The starting design is a nanobody that rests all three CDR loops on a mostly helical face of its target, a chromosomal replication initiator DnaA C-terminal domain-containing protein from Chloracidobacterium sp.

Target sequence: MLLLPFDADLLLNVIEQVFEMERENFFGSGKNKRIITAKEVFILIGKESGATITEMSRIVGLDQSNAGRRFDAARQKCKTDPEFESTWKKVQEQYKQRIALSHV

Starting nanobody: EVQLLESGGGEVQPGGSLRLSCAASGFNLGIYQMSWYRQAPGKQREWVSEITITGYTTYAESVKGRFTISRDNAKNTLYLQMSSLRAEDTAVYYCAKKGSGRDEPNSKHWGQGTLVTVKP

Predicted structure:
Amino acid sequence: MLLLPFDADLLLNVIEQVFEMERENFFGSGKNKRIITAKEVFILIGKESGATITEMSRIVGLDQSNAGRRFDAARQKCKTDPEFESTWKKVQEQYKQRIALSHV
Amino acid sequence: EVQLLESGGGEVQPGGSLRLSCAASGFNLGIYQMSWYRQAPGKQREWVSEITITGYTTYAESVKGRFTISRDNAKNTLYLQMSSLRAEDTAVYYCAKKGSGRDEPNSKHWGQGTLVTVKP
Repeated sequence: MLLLPFDADLLLNVIEQVFEMERENFFGSGKNKRIITAKEVFILIGKESGATITEMSRIVGLDQSNAGRRFDAARQKCKTDPEFESTWKKVQEQYKQRIALSHV
Repeated sequence: EVQLLESGGGEVQPGGSLRLSCAASGFNLGIYQMSWYRQAPGKQREWVSEITITGYTTYAESVKGRFTISRDNAKNTLYLQMSSLRAEDTAVYYCAKKGSGRDEPNSKHWGQGTLVTVKP
């Protein structure tokens, strides 16, 4: 587990780059698969980084039960969906690299 | 189009207070990291304070305890409350929006600045 503080802005920057998505769309009301996947990756990495479900739900605009369901779904997708796993690893690796550099 | 317009600068005596505003348009201010910078005559622009999308605030050591960054997302406006002002706080103050992940790395969008003068 990384002990570095969670940096939501940095994670969103990585997500915007990897998903080729405007941040406004991430926070908007859209429900397409790409936005849902981006939020799932955000929640998964946020929890790995020490954020609470309450904190994650506020950022992604979901109530706590919905954010919990997205976290559970993201964990299962890591095991069962190679495309999701590949995307999650790409975001995780870039985020870890950038967060480590920001604390040097 | 991203636009940032600072206001609230002026002349003040040492120990006085000012509140700077930065009105944002063309983007939602509350979903980006926002910062204040300042530039005194003949000096490099220096970081003053920032607020993250989660509301976490940080400050340059020289202003800690005297300055408070905040924002009002309903008004799409960033604030810098300055108190216990000193002559060395004299500068043009700039609001900055951190670039998104789709922008050039480490890019920022800047306002035009507002002048704060602390008279001796």

Numbering is sequential along each chain, with no antibody scheme. CDR1 meets target D9, R23, E24 and F27, CDR2 touches target A8 and I59, and CDR3 follows an acidic stretch from target D9 to E22. All structures and outcomes here are computed predictions of the interface, not measurements. Each candidate mutates the working design, the best nanobody so far.

Problem: Binder I31 lies against target R23, E24 and F27, its backbone hydrogen-bonded to R23. Binder Y32 touches R23 and hydrogen-bonds to E24. What does I31F+Y32K do?

Solution: It brings a large predicted loss, with no reliable pose. A lysine beside target R23 may be repelled, but the two mutations cannot be separated here.

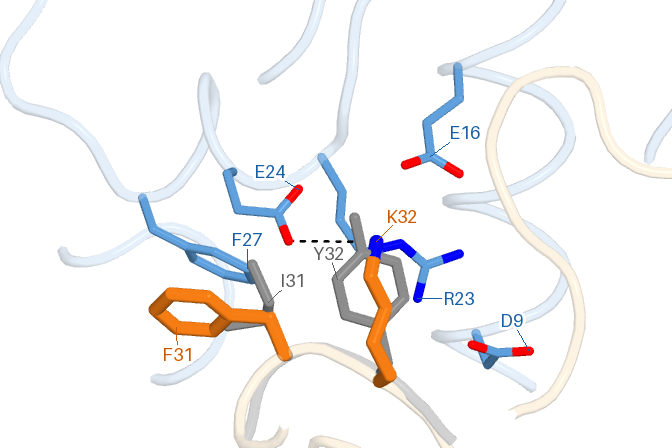
I31F+Y32K near target D9, E16, R23, E24 and F27, with old side chains gray, new ones orange and target residues blue. The close-ups each come from a single predicted structure, whose polar contacts are dashed; the description keeps to bonds found in a majority of the models.

Problem: Binder S100 only grazes target N13 and E16, while binder I31 nestles against target R23, E24 and F27. How does I31V+S100Y fare?

Solution: It comes out far behind in the prediction and cannot be placed confidently. Valine may underfill its site, or tyrosine may crowd CDR3.

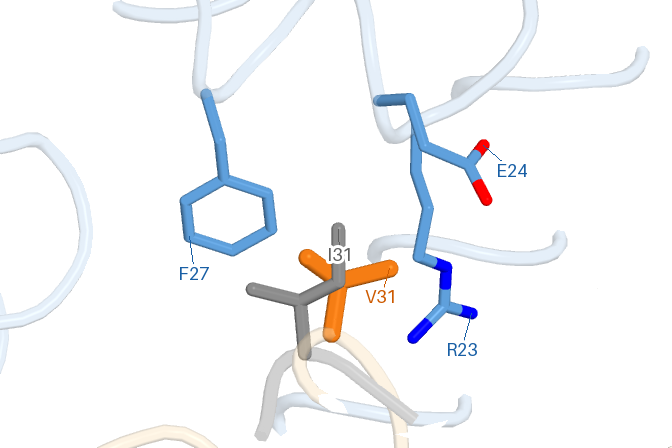
I31V beside target R23, E24 and F27.

Problem: I31F+T54G alters that same CDR1 contact and binder T54, which leans on target I59. What follows?

Solution: The predicted effect is negative. F31 keeps isoleucine's contacts, but G54 hardly reaches target R58 and I59, so lost CDR2 packing is a plausible cause.

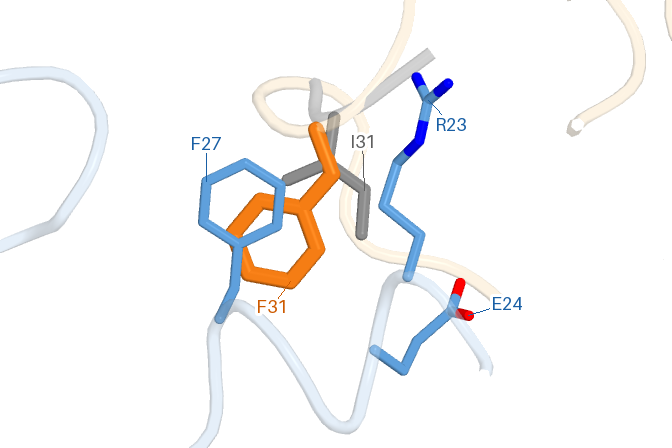
I31F beside target R23, E24 and F27.

Problem: Binder I53 touches target A8, and the backbone of binder G101 hydrogen-bonds to target N13 and E16. What about I53W+G101N?

Solution: The predicted loss is large, and the pose is uncertain. Both mutations add bulk where room may be scarce.

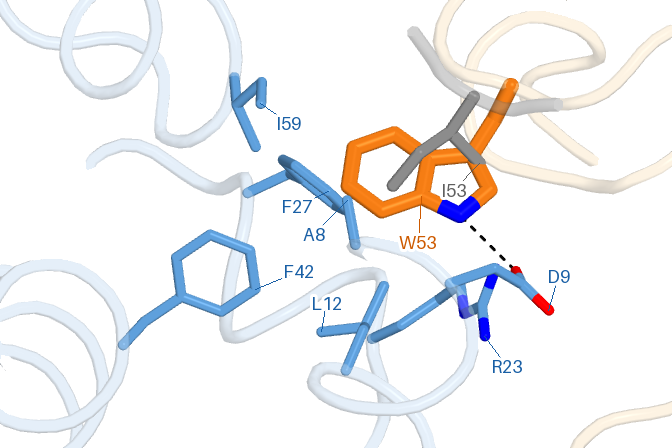
I53W among target residues including A8, D9 and L12.

Problem: T54A+S100L replaces the threonine on target I59 and the serine skimming target N13 and E16. Which way does it go?

Solution: This candidate falls behind in the prediction. A54 touches target E55 and I59, and binder K98 gains a salt bridge to target D7, but L100 finds no lasting partner. Binder G101 loses both hydrogen bonds and binder R102 its salt bridge to target E22, suggesting a disturbed CDR3.

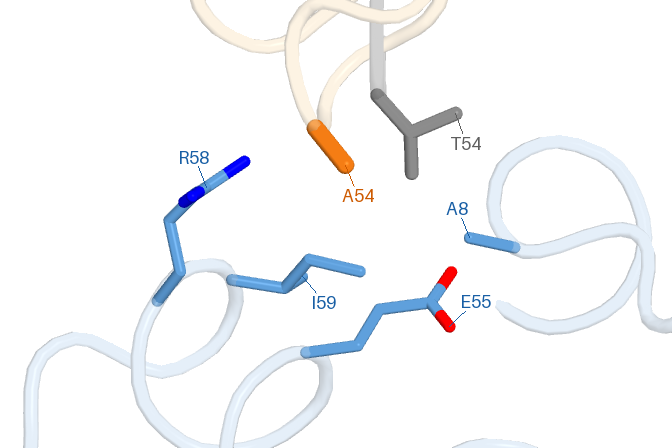
T54A with target A8, E55, R58 and I59.

Problem: How does I53Y+G101T do, changing the contact with target A8 and the glycine bonded to target N13 and E16?

Solution: The predicted effect is strongly negative. No trustworthy pose emerges, though branched threonine might resist a backbone shape that glycine adopts easily.

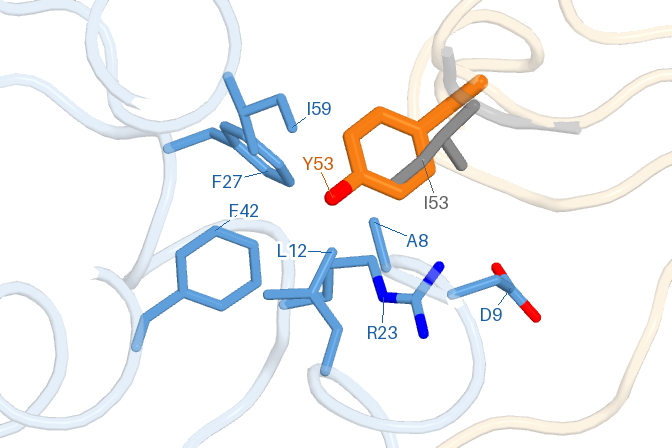
I53Y among target residues including A8, D9 and L12.

Problem: Binder T54 rests on target I59, and binder G101 bonds to target N13 and E16. What comes of T54E+G101L?

Solution: A predicted loss results. E54 stays on I59 and adds a backbone hydrogen bond with target R58, while binder Y56 bonds to target E55. L101 merely brushes N13, and losing glycine's bonds probably outweighs those additions.

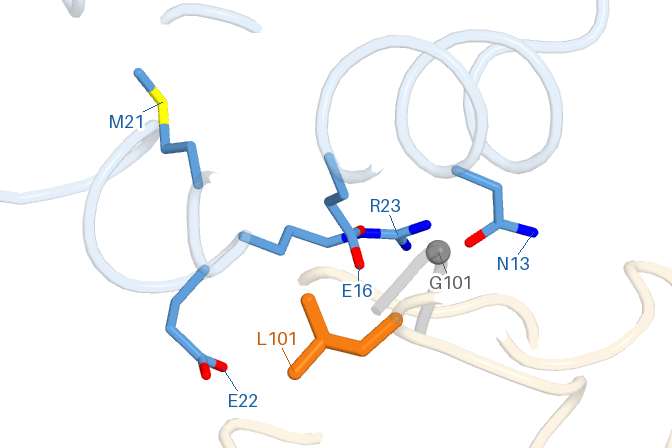
G101L near target N13, E16, M21, E22 and R23.

Problem: Binder N28 lightly touches target E24, and binder K98 forms a salt bridge with target D9. What does N28T+K98R do?

Solution: It gives a large predicted gain and becomes the working design. Binder R98 bridges both target D7 and D9 and lies against L10, although binder G101 loses its bond to target N13. T28 remains peripheral. Arginine's broad charged group, able to span two carboxylates, is the likelier explanation, but neither mutation is tested alone.

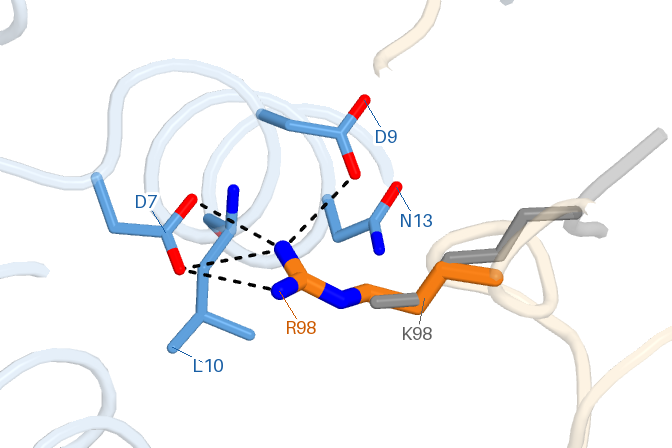
K98R with target D7, D9, L10 and N13.

Problem: Binder Y32 now rests on target R23, while binder Q33 contacts target D9 through packing and a backbone hydrogen bond. How does Y32F+Q33N compare?

Solution: It comes out ahead in the prediction, and both mutations are carried forward. Their own contacts are unchanged, but binder R102 gains packing against target E16 and M21, and binder P105 a backbone hydrogen bond with the target's own R98. The smaller CDR1 side chains may let CDR3 settle closer.

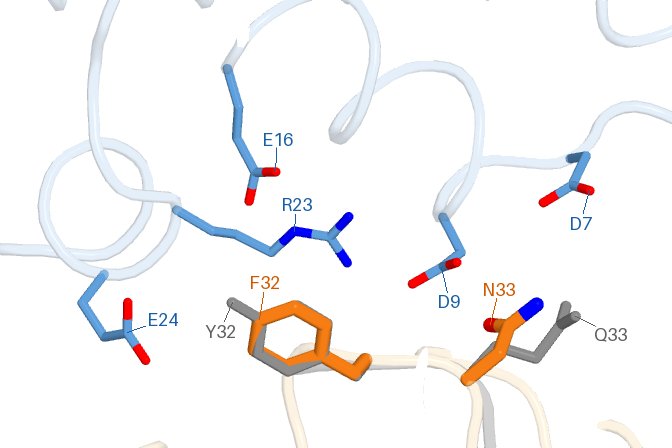
Y32F+Q33N near target D7, D9, E16, R23 and E24.

Problem: Binder N33 and G101 make backbone hydrogen bonds with target D9 and E16, respectively. What happens with N33A+G101T?

Solution: The prediction puts it far behind. A33 keeps its contacts, but the pose shifts and T101 meets target L101. Binder R98 loses its hold on target D9 and L10, which probably contributes.

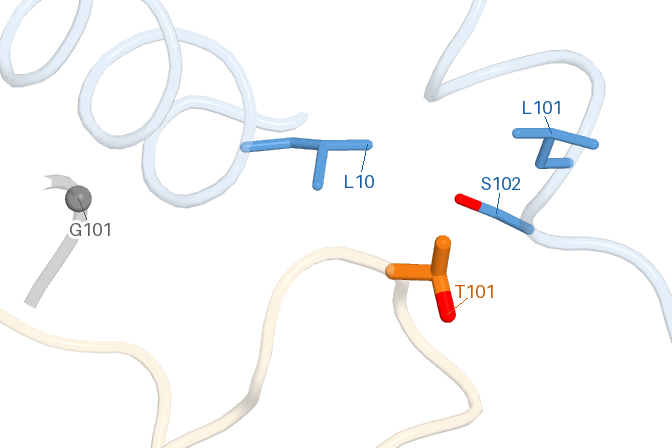
G101T near target L10, L101 and S102, with the old binder laid onto the candidate's pose.

Problem: Binder F32 sits on target R23. Binder R102 lies along target E16, E20 and M21 and pairs with E22. What does F32W+R102L change?

Solution: The predicted effect is about neutral, so the working design stays. W32 still touches R23, and L102 covers target E20, M21 and E22. Packing may make up for the missing salt bridge.

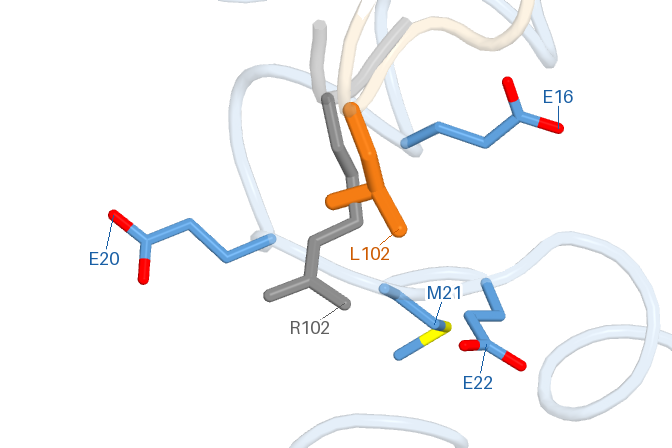
R102L with target E16, E20, M21 and E22.

Problem: F32Y+R102L again replaces the ring on target R23 and the arginine paired with target E22. Where does it land?

Solution: It finishes roughly level in the prediction and is not kept. Y32 touches R23 and L102 packs as in the previous candidate, while binder P105 loses its bond to target R98. Position 32 seems tolerant of different aromatic rings.

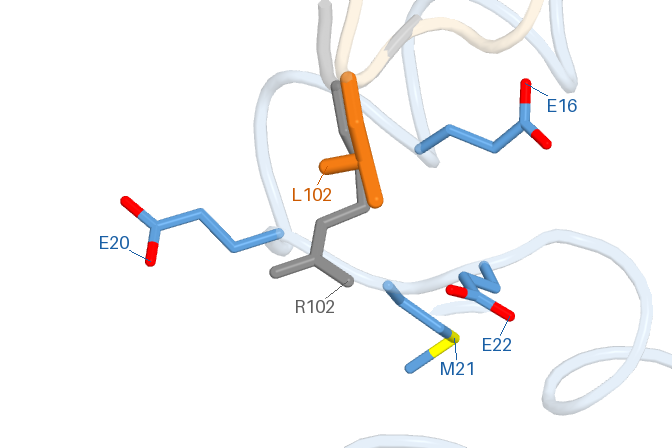
R102L beside target E16, E20, M21 and E22.

Problem: Binder I31 contacts target R23, E24 and F27, and binder G99 has a backbone hydrogen bond with target N13. How does I31N+G99S fare?

Solution: The result is a predicted loss. Both positions keep their backbone bonds, but N31 packs against F27 alone, and binder P105 loses its bond to target R98. A polar amide probably covers this patch less well than isoleucine.

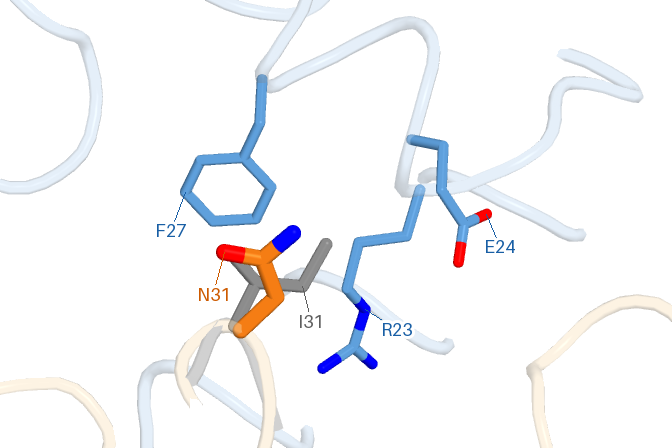
I31N beside target R23, E24 and F27.

Problem: Binder N33 bonds to target D9, while binder R98 bridges target D7 and D9 and touches L10 and N13. What follows from N33I+R98L?

Solution: The predicted effect is strongly negative. I33 touches D9 without the hydrogen bond, and L98 has no stable contact. Leaving both aspartates without their charged partner is the likely cost.

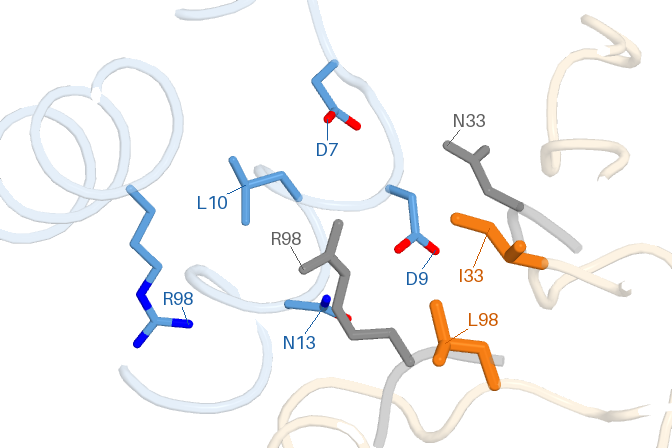
N33I+R98L with target D7, D9, L10, N13 and R98.

Problem: Binder I53 now lies against target D9, and binder G101 bonds to target E16. What about I53D+G101K?

Solution: It trails far behind in the prediction, without a dependable pose. Aspartate may be repelled by D9, and lysine may not fit where glycine does.

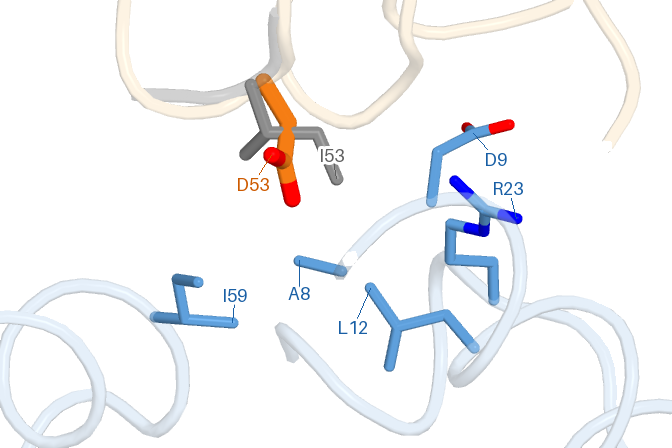
I53D laid onto the working design's pose, near target A8, D9, L12, R23 and I59.

Problem: Binder R98 pairs with target D7 and D9 but sits near the like-charged target R98. Binder P105 bonds to that target arginine and touches target Q17. What does R98M+P105G do?

Solution: A large predicted loss follows. M98 scarcely reaches D9, and G105 makes no lasting contact. Any relief from repulsion appears small beside the lost salt bridges and proline contacts.

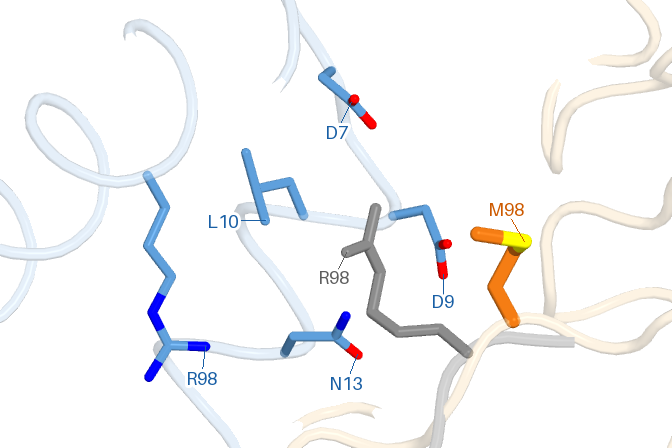
R98M with target D7, D9, L10, N13 and R98.

Problem: Binder T54 leans on target I59, and binder P105 contacts target Q17 and R98. How does T54K+P105S compare?

Solution: It comes out behind in the prediction. K54 keeps I59 and adds a salt bridge with target E55, but S105 has no steady partner. Proline's packing and rigidity may be worth more than the new charge pair.

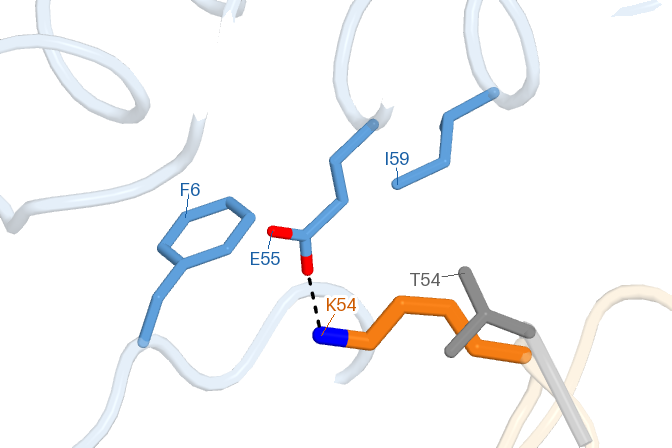
T54K with target F6, E55 and I59.

The best design overall carries N28T+Y32F+Q33N+K98R. It shows a large predicted gain over the start, and its interface is modelled with confidence.

Final nanobody: EVQLLESGGGEVQPGGSLRLSCAASGFTLGIFNMSWYRQAPGKQREWVSEITITGYTTYAESVKGRFTISRDNAKNTLYLQMSSLRAEDTAVYYCAKRGSGRDEPNSKHWGQGTLVTVKP

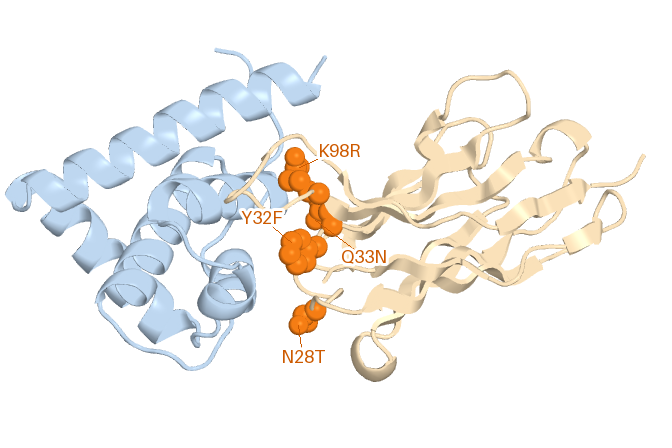
The final complex, with the target pale blue, the binder pale orange and the mutated side chains as orange spheres.

Against this target, the predictions favor arginine at binder position 98, reaching target D7 and D9. In CDR1 they favor I31 against target R23, E24 and F27, an aromatic ring at 32 on target R23, and N33 beside target D9. In CDR2 they favor keeping I53 and T54, against target D9 and I59.

Elsewhere in CDR3, the preference is for glycines at 99 and 101, with backbone bonds to target N13 and E16, and proline at 105 against target Q17. Binder position 102 appears to accept arginine or leucine. Because the mutations come in pairs, individual roles remain inferences, but the predictions argue against an uncharged residue at binder 98, added bulk at 100 or 101, and an aromatic or acidic side chain at 53.